The target is a DUF985 domain-containing protein from Actinomycetaceae.

Target sequence: MTDQLDVSTEAIGLVNSLCLEPHPEGGWFRRTWTAPAVVETEGGRRATASAILFLLDQDMEARWHVVRSDELWLWHGPGALEIQFGGTGDAPCNQPETIILGAPQVSTVNEAGTQSASPSPDQAGTPQVPTDAANPVQVLVKAGTWQRTFARDSVALATCVVSPEFTYEDWRLAENV

Starting antibody Fv, with VH and VL each numbered sequentially: VH: EVQLQQSGAELVKPGASVKLSCTASGFTFRYYFIHWVKQRPEKGLEWIGRIFAGYNYIKYDPKFQDKATITADTSSNTAYLQLSSLTSEDTAVYYCAGQNEIAMYYWGQGTTLTVSS VL: DIQMTQSPASLSASVGETVTITCRASGNIDNILAWYQQKQGKSPQLLVYNAKILKDGVPSRFSGSGSGTQYSLKINSLQPEDFGSYYCQHSYQPPFTFGGGTKLEIK

Modelled complex:
Amino acid sequence: MTDQLDVSTEAIGLVNSLCLEPHPEGGWFRRTWTAPAVVETEGGRRATASAILFLLDQDMEARWHVVRSDELWLWHGPGALEIQFGGTGDAPCNQPETIILGAPQVSTVNEAGTQSASPSPDQAGTPQVPTDAANPVQVLVKAGTWQRTFARDSVALATCVVSPEFTYEDWRLAENV
Amino acid sequence: EVQLQQSGAELVKPGASVKLSCTASGFTFRYYFIHWVKQRPEKGLEWIGRIFAGYNYIKYDPKFQDKATITADTSSNTAYLQLSSLTSEDTAVYYCAGQNEIAMYYWGQGTTLTVSS
Amino acid sequence: DIQMTQSPASLSASVGETVTITCRASGNIDNILAWYQQKQGKSPQLLVYNAKILKDGVPSRFSGSGSGTQYSLKINSLQPEDFGSYYCQHSYQPPFTFGGGTKLEIK
């Protein structure tokens, strides 16, 4: 079945204001940086790093793919990103591990760093530490790891840094394997 | 296998409009760019524009912006090129081409358009 | 807009010779350049992408080279099936313009 995806008004606005283009994986991107330093790799000369802005609209996907370089995802919001890790085999595994990038939970320490609620004696040891429901705001996808990413509830923007530099020579889609 | 099948030859009068079609099979249409290319014998290949069908995202060469309208219908895996206010300068072969992540990899057979009074 | 200047416009060579076709871009295209072959009466076919990478099935006698604004297609040991027209095209930023083409005739 071939369906045209409805792109939200918010996503269209961001695509236009950030000058993004469709990405072969899905979503929208623009390369924003290529490091001036160069390194030799098995695939030839590469810049030491590159970065893109990457946007997924609600219910859109960056399809299963693998890159020969490390990729650092840096979340910008507003929506959360669900990243699935499919292992290092010839194809993505059937039960991938999942991580959610999203808004970190604000510490419950209030009023200039004082604690939120004092524990009662019966709750001895209730800490002043932040609630552990925090989402990470960045994640490293190691070279050679199959990855797939979704924006489930609203549009999400990220920066993706690839080191050494991203090239399509170092990249494969699952449907092409 | 991937195929792009284009509509048949057209003979039209100046001032009219025509809509050419390009139907894809063998790939997931919503994830590919479909390009349109004009070829007149004396001018070689000219890029008209492209559409990413899944997002209805379209770019044109400015020279064709007022001449060409590119659309797609993902339910039928078909891209369209509409040409308006036809003149003799529009007489050409028109190709569609499918871009994978690499380049314009798959080409249709071409449609000959003749504009004649 | 980036313009592609392709030379020569036409070229005659014998089977077994080596020929080179060049393209110059009016601005940096960062190796995002393709070469196409078009035989008479047929659709264009991709030969080379990213300036240097052969499409699967293209004979190794074809090679692409270049960087920045200067690019070349080299055909070693020409064969009878190599005659036709050749076009470069950049895909760095829209519009994705073609070079003017090179007609290769084999003696």

All structures here are computer models, and every effect on binding is a prediction drawn from them, not a measurement.

The first step combines VH F29D and VH Y32N, replacing aromatic residues of CDR-H1 that have no stable contact with the target. The pair is predicted to diminish binding, and the starting design remains the reference. VH D29 only grazes target R63 and L173, and VH N32 makes no lasting contact. The antibody also shifts, so that VL P94 meets target E21 while VH Y57 loses its hydrogen bond and packing there. A phenylalanine at position 29 commonly anchors CDR-H1 in the antibody's core, and a charge could unsettle the loop, but this step cannot separate the two substitutions.

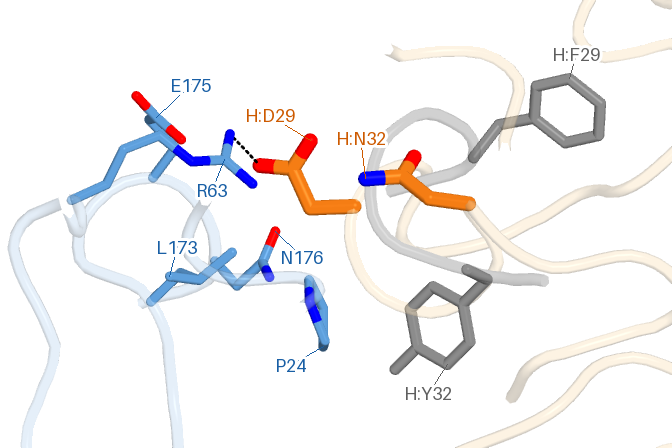
VH F29D and Y32N near target P24, R63, L173, E175 and N176, with the old binder laid onto the new pose, old side chains in gray, new ones in orange and target residues in blue. In every panel, a dashed line is a polar contact in that particular model; the text follows the consensus of the predictions, so the two can differ.

VH Y57H alters a CDR-H2 tyrosine that hydrogen-bonds to target E21 and the backbone of L20, and lies against E21, P22 and W28. The variant scores below the reference and is set aside. It has no reliably modelled binding position, so its contacts cannot be read. Histidine is shorter than tyrosine and probably cannot reach the same polar partners while covering the same surface.

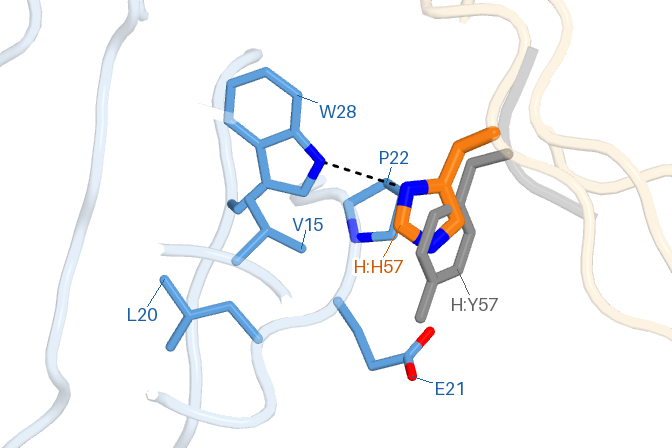
VH Y57H with target V15, L20, E21, P22 and W28.

Also in CDR-H2, VH F52L exchanges a ring that rests on target P22 for a branched aliphatic side chain. Predicted binding falls sharply, and the phenylalanine stays. The model cannot place this variant with any certainty. Proline packs well against aromatic faces, which suggests that hydrophobicity alone is not enough here.

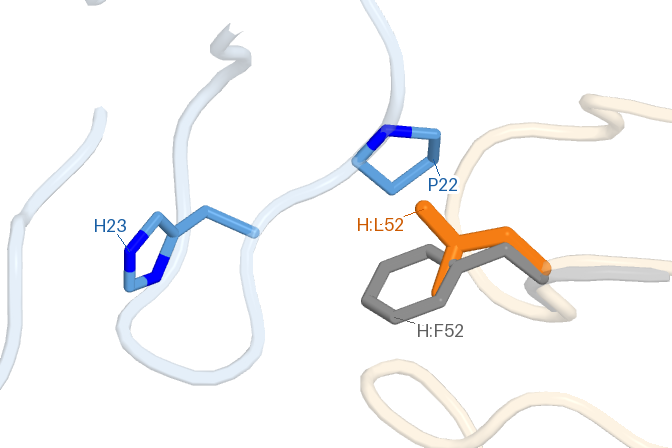
VH F52L near target P22 and H23, with the variant laid onto the earlier design's pose.

The next step, VH N56T, changes a CDR-H2 residue that only brushes target Q4. It scores far below the reference and is dropped. No dependable pose emerges, and so slight a contact does not explain so large a loss. Asparagine tolerates backbone angles that β-branched threonine disfavors, so the shape of the loop may be at stake.

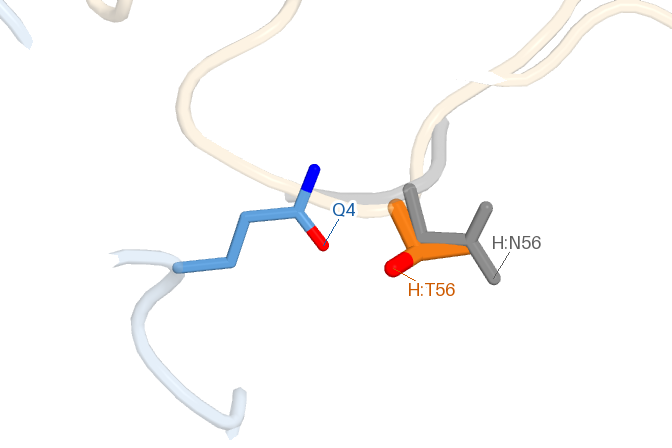
VH N56T beside target Q4.

VH T28N and VH I102V come together. In CDR-H1, VH T28 skims target E175, while VH I102 in CDR-H3 has no persistent partner on the target. The combination is predicted to boost binding and becomes the reference. VH V102 now packs against target Y168, and VH N28 lightly touches R63. Elsewhere, VH Y31 gains contact with target G26, and VH Y55 loses contact with L5. The smaller valine may let CDR-H3 settle against the target's tyrosine, although neither substitution can be credited on its own.

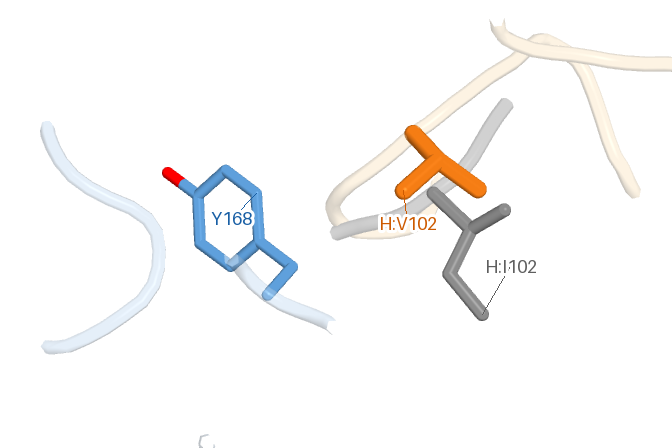
VH I102V with target Y168.

Another pair follows, VH Y31R and VH A53T. The CDR-H1 tyrosine lies against target G26 and R63, and the CDR-H2 alanine hydrogen-bonds through its backbone to target Q4. Together the substitutions are predicted to diminish binding greatly, and neither is kept. The pose becomes uncertain. Arginine would bring a positive charge close to target R63, and threonine could crowd CDR-H2, so either or both may be responsible.

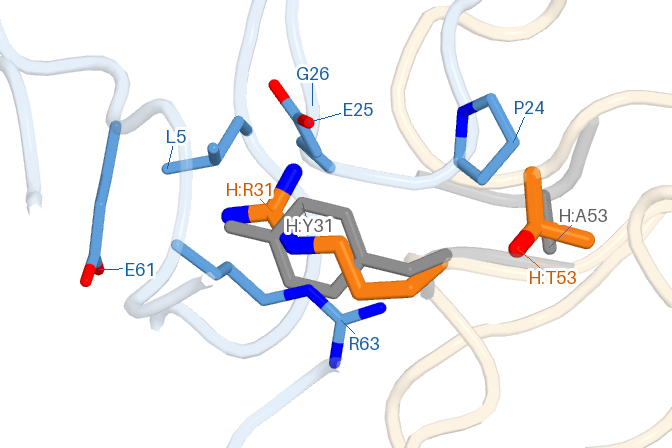
VH Y31R and A53T near target L5, P24, E25, G26, E61 and R63, with the variant laid onto the earlier design's pose.

VH F33Y adds a hydroxyl to a CDR-H1 ring that sits against target P22. The result scores far below the reference, which stands. VH Y33 keeps the proline contact and forms a hydrogen bond to target E21, while VH G54 and Y55 gain contacts with L5. However, VH Y57 loses its own hydrogen bond to E21, VH E101 leaves target P24, and VL I53 leaves target E169. The new hydroxyl may compete for the glutamate and tilt the antibody, so that an added bond comes at the expense of existing contacts.

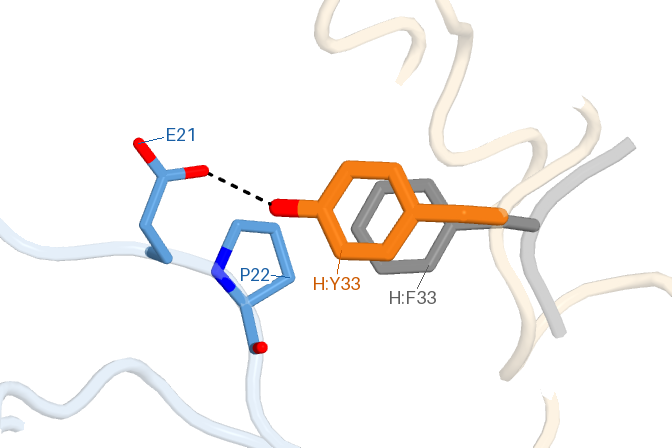
VH F33Y with target E21 and P22.

With VH G54L, a large hydrophobic side chain replaces a CDR-H2 glycine that has only marginal contact with target Q4 and L5 in the reference. The substitution is predicted to boost binding and is carried forward. VH L54 packs against target L5, and their backbones share a hydrogen bond, as they did with glycine in the starting design. Contact between the leucines plausibly buries nonpolar surface and steadies that bond to the target's N-terminal segment.

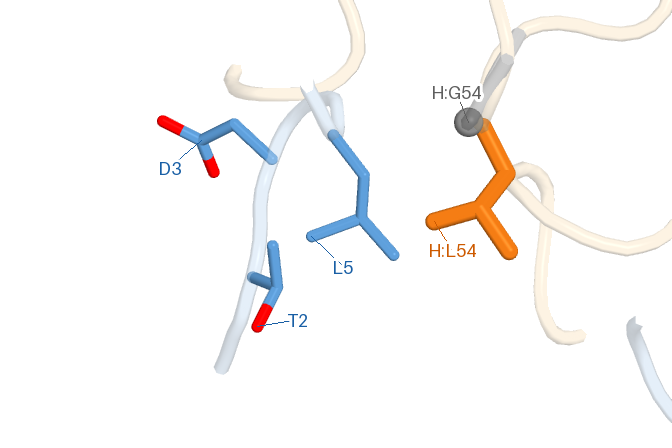
VH G54L with target T2, D3 and L5.

VH N56P returns to the asparagine, which by now packs against target Q4. This variant ranks far beneath the reference and is discarded. The proline has no stable target contact, and VH Y31 loses its hold on target E25 and G26. Proline removes a backbone NH and, like threonine, restricts the backbone. Both results fit the idea that asparagine supports a particular turn in CDR-H2.

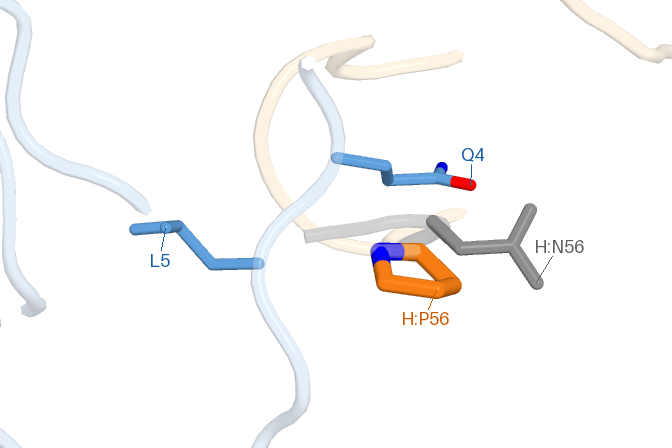
VH N56P with target Q4 and L5.

In VH F33I, the ring on target P22 gives way to a β-branched aliphatic group. A large drop in binding is predicted, so the reference is unchanged. The model finds no convincing placement for the variant. Taken with the tyrosine result, this suggests that the site needs a flat aromatic face without a polar tip.

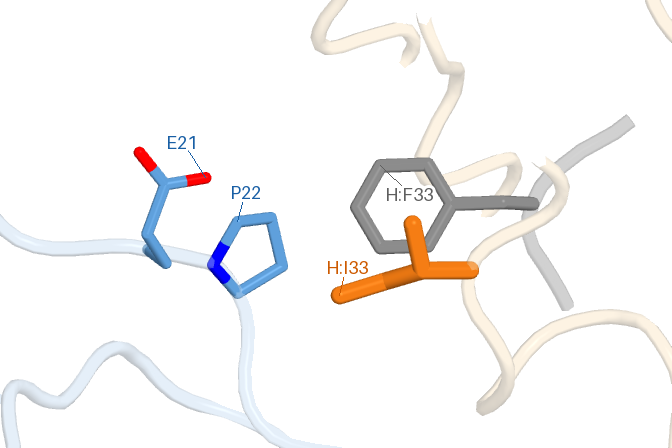
VH F33I with target E21 and P22.

VH Y31I replaces a tyrosine that now spans target E25, G26 and R63. It scores below the reference and is not retained. Isoleucine still meets target R63 but no longer reaches E25 or G26. The broad ring appears to bridge these residues in a way that a shorter side chain cannot. Its loss may also have contributed to the earlier result with arginine.

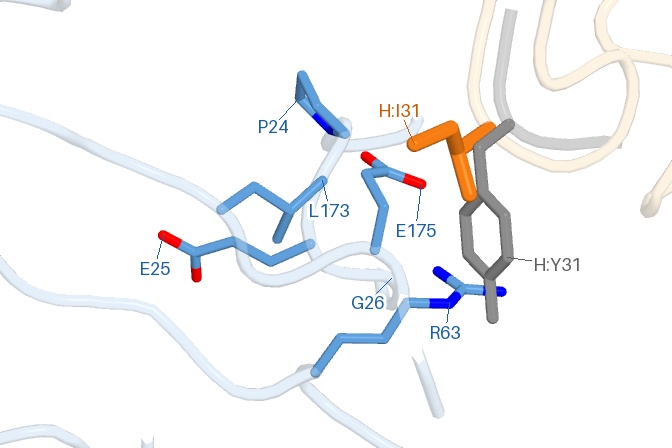
VH Y31I with target P24, E25, G26, R63, L173 and E175.

VH R30S shortens a CDR-H1 side chain that lies against target D3, without a salt bridge. The variant scores above the reference and takes its place. VH S30 packs against target T2 and hydrogen-bonds to its backbone, and the neighboring VH Y31 also gains contact with T2. A small polar residue probably lets the target's N-terminus come closer than the long, flexible arginine does, even though arginine's charge would seem to suit D3.

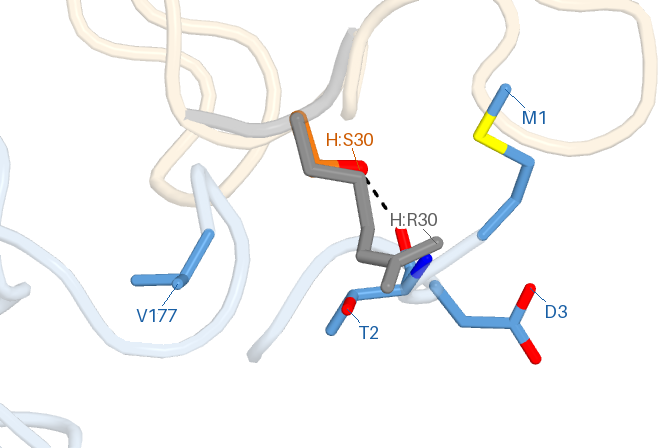
VH R30S with target M1, T2, D3 and V177.

VH Y32N now appears on its own, at a position where the tyrosine has only a glancing contact with target N176. It is predicted to boost binding and joins the reference. The asparagine has no consistent target partner, so the contacts do not explain the gain. The result points to VH F29D as the likelier cause of the loss in the first step, although the surrounding sequence has changed since then.

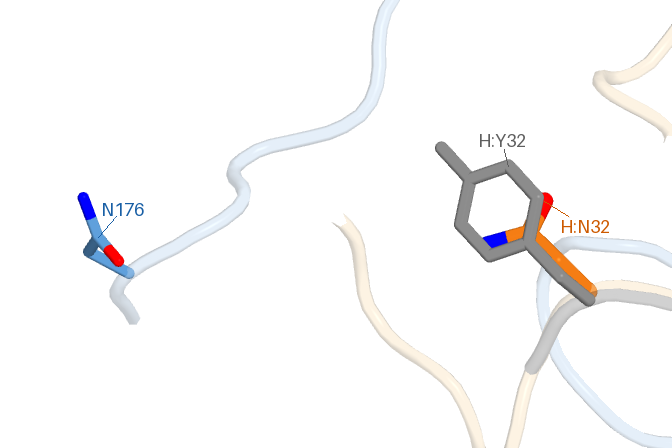
VH Y32N with target N176.

VH Y55R changes a CDR-H2 tyrosine that nestles among target V7, P22, G27 and W28 and hydrogen-bonds to the backbone of G27. Binding is predicted to diminish greatly, and the tyrosine is retained. No trustworthy pose is obtained. This largely nonpolar site probably suits a rigid ring with one polar tip much better than a flexible, charged chain.

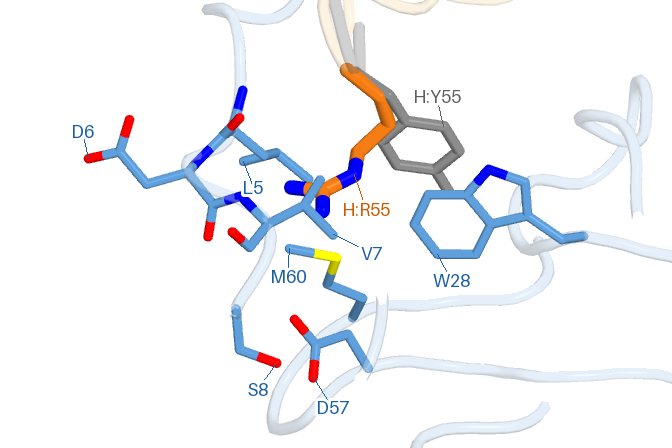
VH Y55R near target L5, D6, V7, S8, W28, D57 and M60, with the variant laid onto the earlier design's pose.

The best design overall carries VH T28N, R30S, Y32N, G54L and I102V, with VL unchanged. It scores far above the starting design, and its interface is modelled with confidence.

Final design: VH: EVQLQQSGAELVKPGASVKLSCTASGFNFSYNFIHWVKQRPEKGLEWIGRIFALYNYIKYDPKFQDKATITADTSSNTAYLQLSSLTSEDTAVYYCAGQNEVAMYYWGQGTTLTVSS VL: DIQMTQSPASLSASVGETVTITCRASGNIDNILAWYQQKQGKSPQLLVYNAKILKDGVPSRFSGSGSGTQYSLKINSLQPEDFGSYYCQHSYQPPFTFGGGTKLEIK

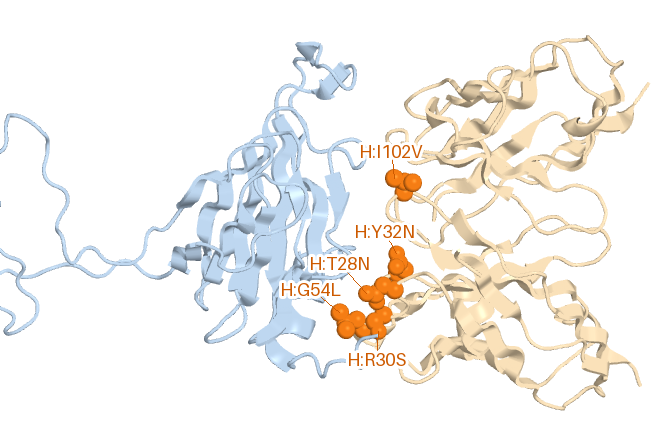
The whole final complex, with the target in pale blue, the binder in pale orange and the side chains that differ from the start as orange spheres.

For this target, the predictions favor a VH-led interface built around target P22. Phenylalanines at VH 33 and 52 and tyrosines at VH 55 and 57 surround that proline. The tyrosines also hydrogen-bond to the target, VH Y55 to the G27 backbone and VH Y57 to E21 and the L20 backbone. VH R50 forms a salt bridge with target E21, though it is never varied, and tyrosine is preferred at VH 31 to span target E25, G26 and R63.

Along the target's N-terminal segment, the models favor a small polar serine at VH 30 for T2, a hydrophobic leucine at VH 54 for L5, and asparagine at VH 56 beside Q4, which framework residue VH T74 also contacts. In CDR-H3, VH E101 and V102 rest against target Y168, with VH E101 also reaching W171. Asparagine is preferred to tyrosine at VH 32 despite making no stable contact.

The predictions argue against aliphatic replacements for the rings at VH 31, 33 and 52, an added hydroxyl at VH 33, arginine at VH 55, histidine at VH 57, and threonine or proline at VH 56. Less certainly, they also discourage a charge at VH 29.